The target is an HTH araC/xylS-type domain-containing protein from Pseudomonadota.

Target sequence: MIRFINCFRRRADVSPEEFRRHWSDPQFAALVERIVKATGAKRSTRNLSLQLPDINERLMQERGQEEPFDAVLEYWWDNARDLMAALGSPEGEKLLAEMRRLQESFVDFPRSRAFFTEAN

Starting minibinder sequence: GKMNRRDVARLVRRHIAEKGVDLSEEDIKNIVGVVILFMFMNSGDGLVESSSEEIDQIKRMVDQAVDLLEKLD

Co-folded model of the target and the binder:
């Protein structure tokens, strides 16, 4: 099982409430569904970070961690060959470009992270 | 110089051939698509540099993709 994990931070000029509004917009959910269909992803999850300011501050102070991400998007594939086919498809490329354009209004890309994982 | 998507695809296929790996045309096509995705994701004009550093990065991305596919065997 291979995942693509994208962790987002909100833009400085976007409030947490405004970020959550964008994240919950049906247009965003519909685009995720189109990406899943085009890439053959077996699952996707869209997760908002819980607003726990005092707990989060404690984690930052005691562990030296940066502020938490505002949300996480995941796509799942069974294996590396399925992932390579998904990433290599022209339709996937087009939809990812569309996703980037949608996210530009509320995501701080330089402070966001993306990476691939394999299941242990 | 600069490279467009076709230039990068040619480079990728040449490098795969030079590696001597036995890949299906479907696997080769997918590797080409993956490298194109990552090389052009922020390219506003559809062009990327053809410096030795960029060419080496493309070759390393190909090598990583091949290694990933081989881990399934």

All structures and binding outcomes below were predicted by computer, and none was measured in an experiment.

## Mutant 1: Position 30

The mutation N30->D gave a poorer predicted binder than the starting design. N30, in the binder's second helix, had rested against the target's M84 and A85. The mutant could not be placed reliably on the target, perhaps because a charge is costly beside these nonpolar side chains. N30 was kept.

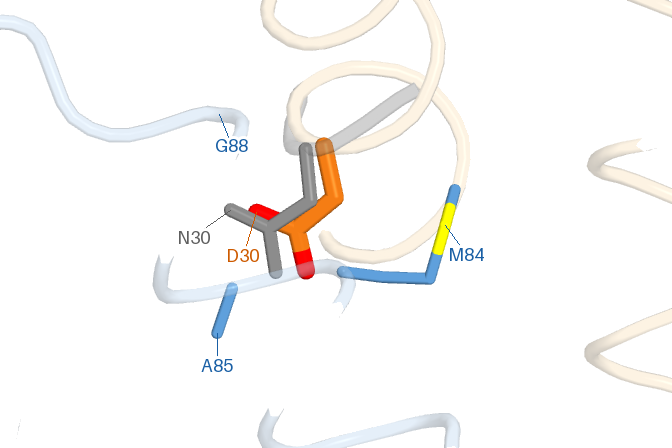
N30->D near the target's M84, A85 and G88, with the old side chain gray, the new one orange and target residues blue. Dashes in these pictures mark polar contacts in a single prediction; only those that persist from model to model count as bonds in the text.

## Mutant 2: Positions 27, 34, 37 and 72

Together, D27->E, V34->A, L37->M and L72->M left predicted affinity about the same. In the second helix, E27 preserved the salt bridge to the target's R81, while A34 lost the target's M84 and M37 lost its L96. In the third helix, M72 reached beyond the target's A80 to I2 and E118. Gains and losses may have cancelled, and the starting design stayed.

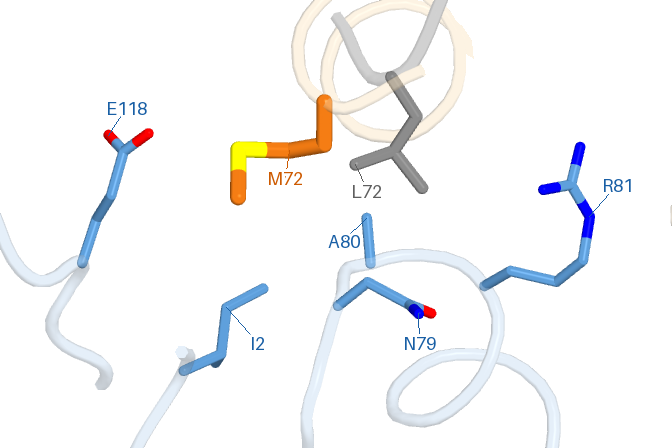
L72->M with the target's I2, N79, A80, R81 and E118.

## Mutant 3: Position 34

With V34->T, predicted affinity rose sharply. Valine had packed against the target's M84 and L87. Threonine, similar in shape but bearing a hydroxyl, kept that packing and added hydrogen bonds to the target backbone at M84 and G88. Polar anchoring without loss of fit probably explained the gain. This mutant became the best design so far.

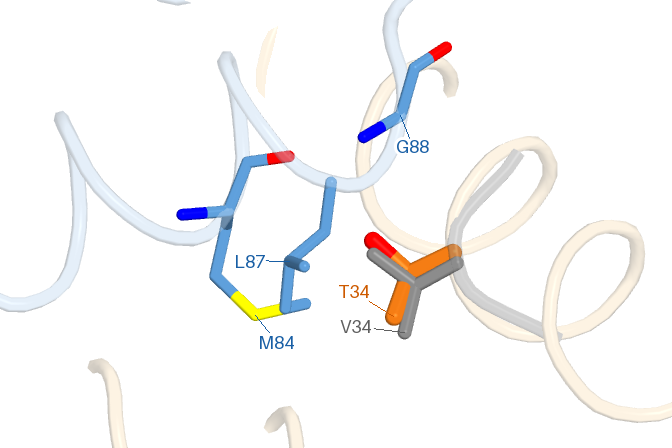
V34->T beside the target's M84, L87 and G88.

## Mutant 4: Position 41

M41->R lowered predicted affinity. Neither side chain made lasting contact with the target from this site in the second helix, but the binder's T34 lost its hydrogen bond to the target's M84 backbone. The cost may therefore have been indirect. The mutation was set aside.

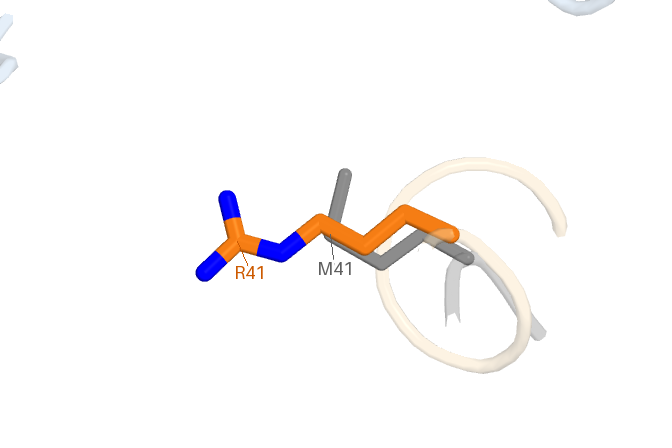
M41->R, with no target residue close enough to be drawn.

## Mutant 5: Positions 27, 37, 38 and 73

Combining D27->L, L37->F, F38->Y and D73->E produced a much poorer predicted binder, with no dependable docking arrangement. Leucine could not replace D27's salt bridge to the target's R81, and larger side chains at 37 and 38 may have crowded the target's L87. The terminal D73 had only grazed the target. No single mutation could be blamed, and none was kept.

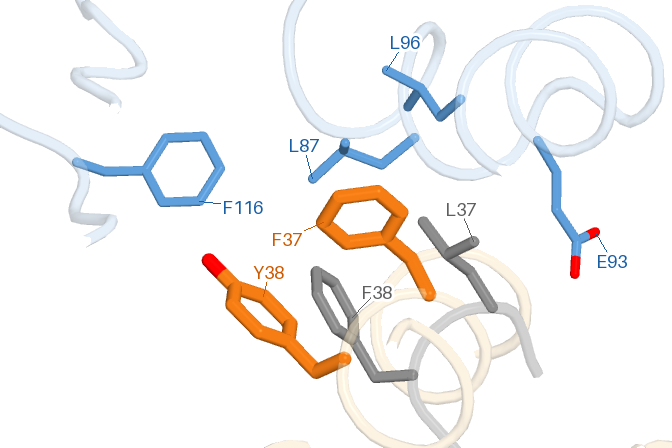
L37->F and F38->Y with the target's L87, E93, L96 and F116.

## Mutant 6: Position 68

Predicted affinity fell with L68->F. In the binder's third helix, leucine had packed against the target's A80, whereas phenylalanine also reached I2, L83 and M84. The wider contact brought no benefit, possibly because a rigid ring fitted this space awkwardly. L68 remained.

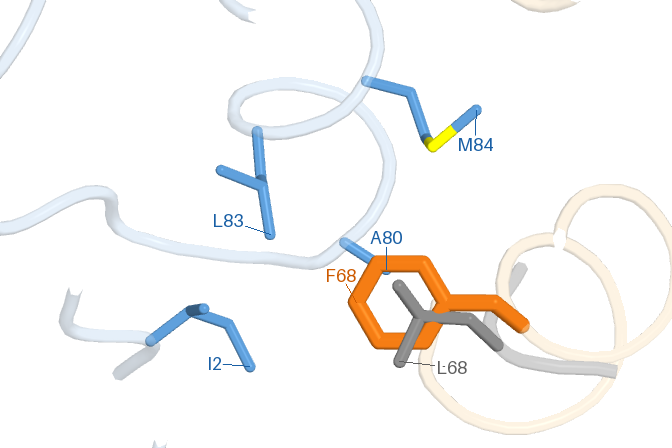
L68->F among the target's I2, A80, L83 and M84.

## Mutant 7: Position 30

The N30->H mutant was a poorer predicted binder than the best design so far. Histidine still lay against the target's M84 and A85, and the binder's N42 gained a hydrogen bond to the target's R100. However, T34 lost its bond to the target's M84 backbone, suggesting that the ring disturbed this anchor one helical turn away. Asparagine was retained.

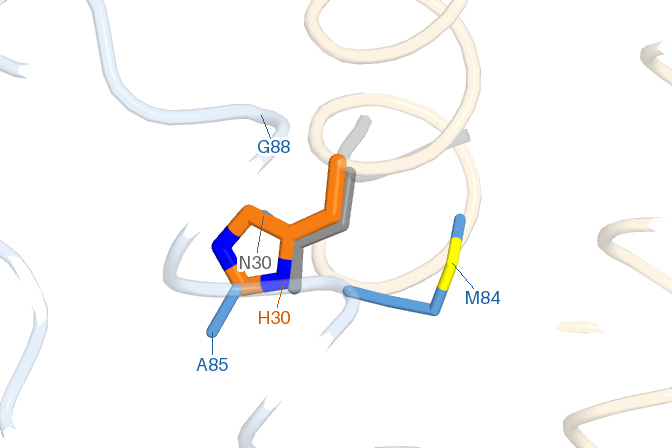
N30->H near the target's M84, A85 and G88.

## Mutant 8: Position 69

L69->W caused a steep fall in predicted affinity. From the third helix, leucine had fitted against the target's A80, R81 and M84. Tryptophan was probably too large for that site, although the modelled complex was too uncertain to show its contacts. The mutation was discarded.

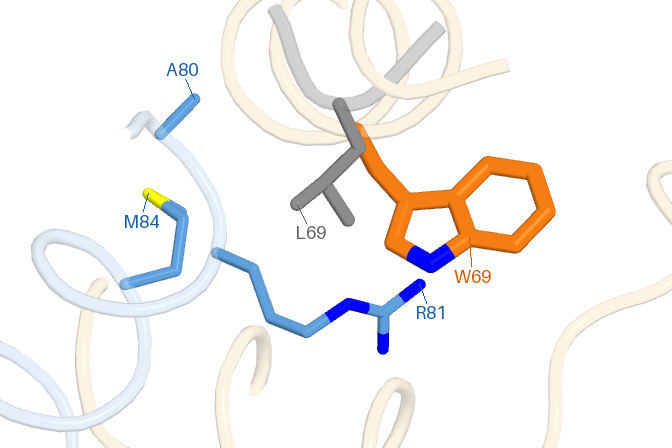
L69->W with the target's A80, R81 and M84.

## Mutant 9: Position 42

Predicted affinity barely moved with N42->H. The residue sat in a binder loop, and neither side chain engaged the target steadily, so there was apparently little to gain or lose. The best design so far kept N42.

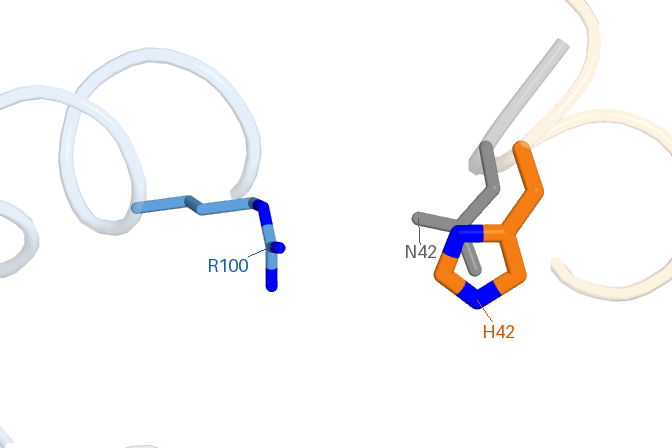
N42->H and the target's R100.

## Mutant 10: Positions 30, 37, 65 and 68

The mutant carrying N30->D, L37->S, A65->L and L68->K was a far poorer predicted binder. D30 and L65 kept their predecessors' contacts, both including the target's M84. S37 exchanged packing for a hydrogen bond to the target's L87 backbone, and K68 left the target's A80 for a salt bridge with E118.

Meanwhile, the binder's T34 lost its packing on M84 and its bond to G88, and L69 came away from A80. These losses seemed to outweigh the new polar contacts, and all four mutations were dropped.

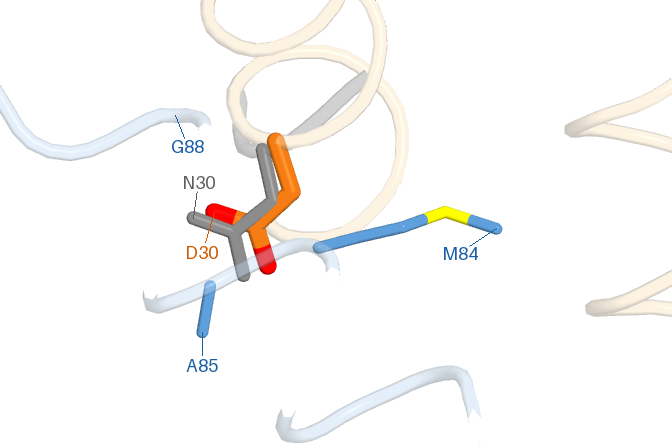
N30->D beside the target's M84, A85 and G88.

## Mutant 11: Position 68

L68->M made no appreciable difference to predicted affinity. Methionine kept the contact with the target's A80 and extended to L83 and M84, while the binder's D73 gained a hydrogen bond to the target's R81 backbone. A flexible nonpolar chain seemed to fit more easily than phenylalanine had, but it offered no advantage, and leucine stayed.

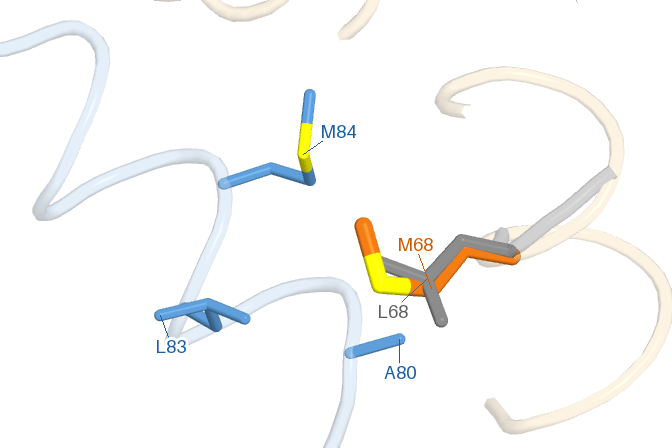
L68->M with the target's A80, L83 and M84.

## Mutant 12: Position 68

On its own, L68->K sharply reduced predicted affinity. Lysine again traded packing on the target's A80 for a salt bridge to E118. As in mutant 10, the binder's T34 lost its packing on M84 and its bond to G88, and L69 lost A80. This mutation alone was thus enough to cause those losses, probably by shifting how the helices sat on the target. It was rejected.

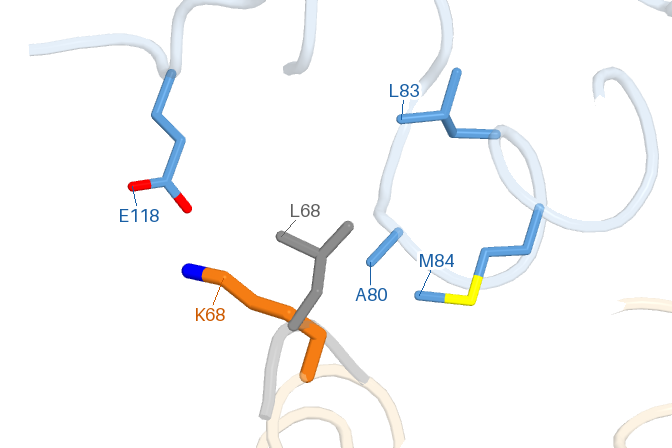
L68->K with the target's A80, L83, M84 and E118.

## Mutant 13: Positions 37, 41, 57 and 59

L37->N, M41->R, Q57->L and K59->Y together gave a better predicted binder. L37 had packed against the target's L87 and E93. Asparagine still touched E93 and now hydrogen-bonded to the target backbone at L87 and S89, where a helix gives way to a loop. R41 formed a salt bridge with the target's E93, which the binder's R5 relinquished, and the binder's F38 lost contact with L87.

Positions 57 and 59, in the third helix, made no steady target contact before or after. The new polar contacts were a plausible source of the gain, but this mutant could not apportion credit. All four mutations entered the best design so far.

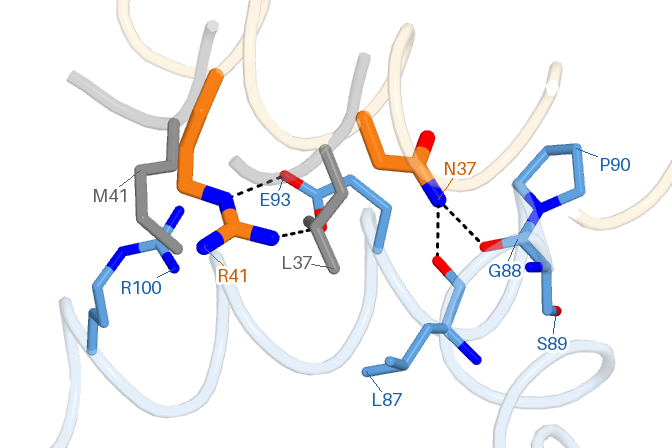
L37->N and M41->R with the target's L87, G88, S89, P90, E93 and R100.

## Mutant 14: Position 37

When N37->L restored the original residue, predicted affinity fell steeply. Leucine packed against the target's L87 and E93 but could not make the backbone hydrogen bonds. The target's E93 also switched from the binder's R41 back to R5. This reversal isolated the importance of N37 and suggested that R41 needed it to reach E93, consistent with mutant 4. N37 was kept.

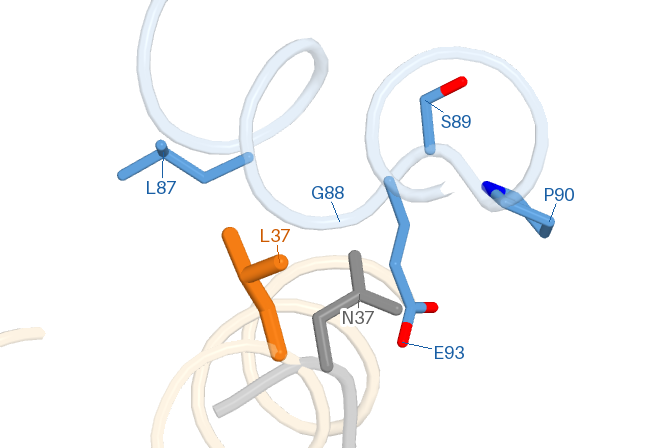
N37->L beside the target's L87, G88, S89, P90 and E93.

## Mutant 15: Position 31

I31->T yielded a poorer predicted binder. Both side chains only brushed the target's M84 from the second helix, so direct contacts did not explain the result. The target's A80 lost the binder's L69 and gained L72, hinting at altered packing between the binder's helices. I31 stayed.

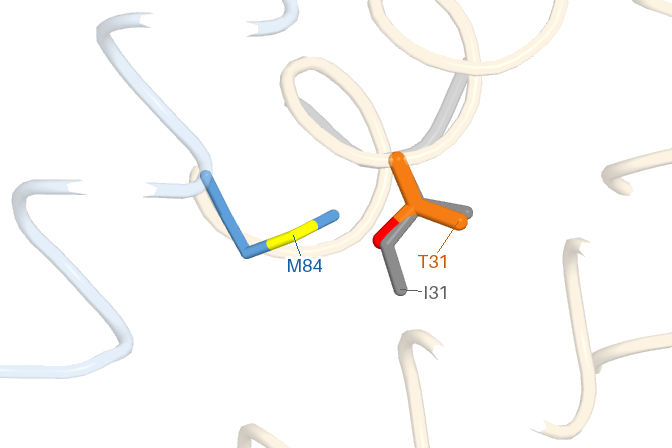
I31->T near the target's M84.

## Mutant 16: Position 37

Predicted affinity dropped greatly with N37->D, and no trustworthy binding arrangement emerged. Aspartate resembles asparagine in shape but lacks the amide that can donate hydrogen bonds to backbone carbonyls. It probably could not reproduce the bonds to the target's L87 and S89, and its charge may have been repelled by the target's E93. The mutation was not adopted.

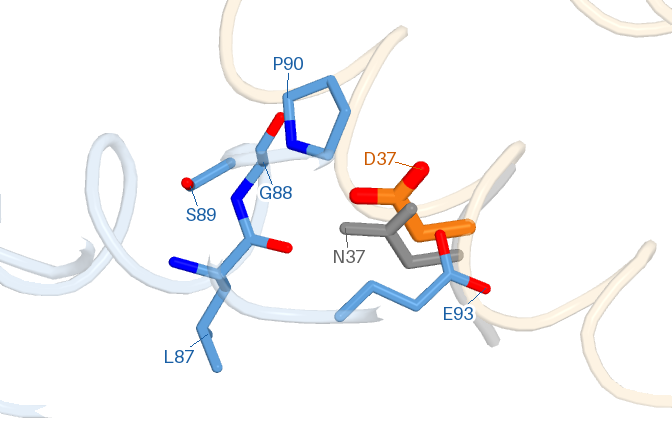
N37->D with the target's L87, G88, S89, P90 and E93.

## Mutant 17: Position 72

The L72->E mutant was a better predicted binder. Near the end of the third helix, leucine had lain against the target's E118. Glutamate instead packed against the target's N79 and A80 and hydrogen-bonded to the A80 backbone. A80 begins a target helix, where exposed backbone NH groups often suit a carboxylate, which may explain the gain. E72 joined the best design so far.

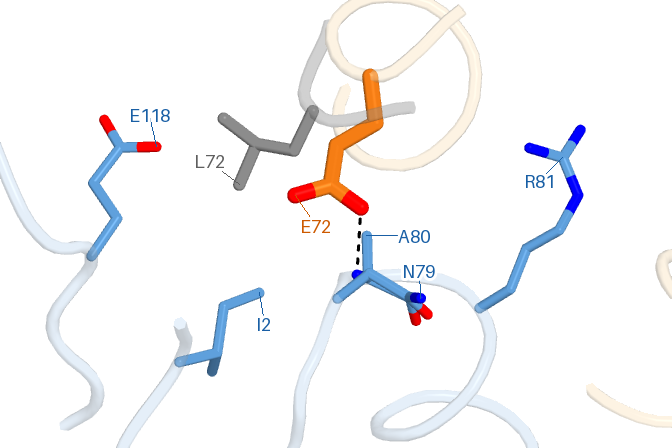
L72->E with the target's I2, N79, A80, R81 and E118.

## Mutant 18: Position 12

V12->A left predicted affinity essentially unchanged. Neither residue had steady contact with the target from this site in the first helix. Elsewhere, the binder's F38 regained the target's L87 and L69 lost the target's M84, with no evident net effect. Valine was kept.

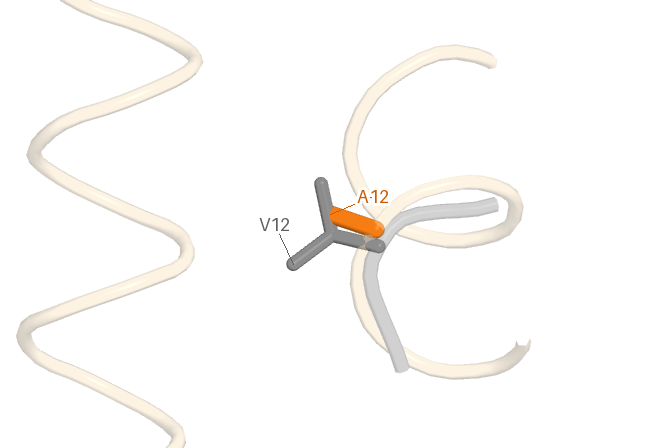
V12->A, with no target residue near enough to be shown.

## Mutant 19: Position 54

With E54->Q, predicted affinity held about level. This third-helix position had no lasting contact with the target as either residue, so removing its charge apparently mattered little. The mutation was not carried forward.

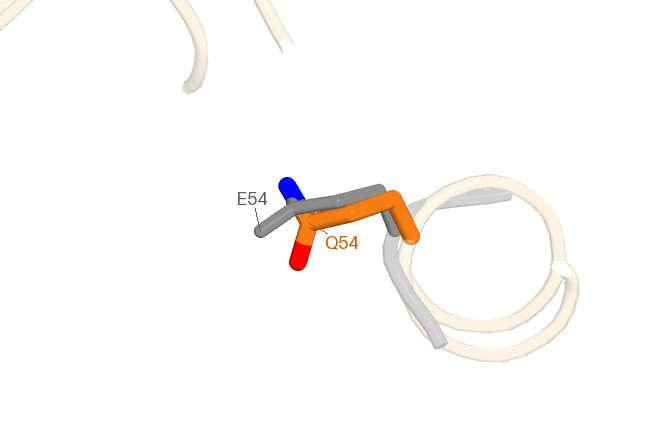
E54->Q, with no target residue within drawing range.

## The final design

The best design overall was mutant 17, carrying V34->T, L37->N, M41->R, Q57->L, K59->Y and L72->E. It was a far better predicted binder than the starting design, and its interface was modelled with confidence.

Final sequence: GKMNRRDVARLVRRHIAEKGVDLSEEDIKNIVGTVINFMFRNSGDGLVESSSEEIDLIYRMVDQAVDLLEKED

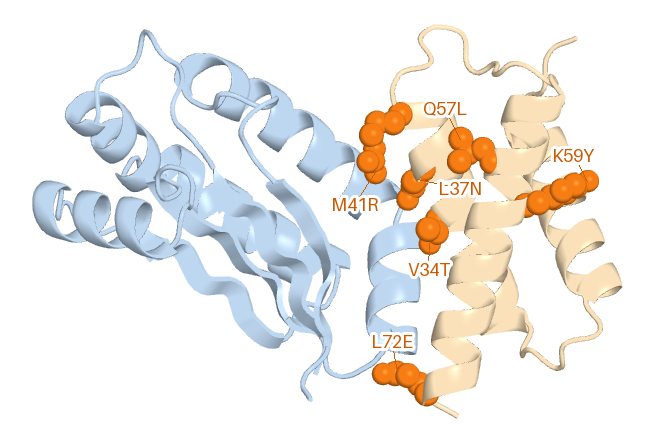
The final complex, with the target pale blue, the binder pale orange and side chains that differ from the start shown as orange spheres.

## What the predictions favored

The binder's second and third helices gripped the target from N79 to E93, around M84. The predictions favored compact polar side chains that bonded to the target's backbone: T34 at M84 and G88, N37 at L87 and S89, and E72 at A80. The exact chemistry mattered, since neither leucine nor aspartate could stand in for N37.

Between these anchors, the predictions favored modest, uncharged side chains. The binder's N30 and A65 lay against the target's M84, L68 against A80, and L69 against A80, R81 and M84. Methionine was tolerated at 68, and isoleucine was preferred to threonine at 31.

Complementary charges lined the edges, with the binder's D27 and D73 pairing with the target's R81, and R41 with E93. R41 also lay close to the like charge of the target's R100, and it formed its salt bridge only alongside N37. Nothing showed that L57 or Y59 contributed.

The predictions argued against rings at binder positions 30, 68 and 69, aspartate at 30 or 37, and lysine at 68. Extra contacts, even a salt bridge, did not raise predicted affinity when they came at the expense of T34's hold on the target.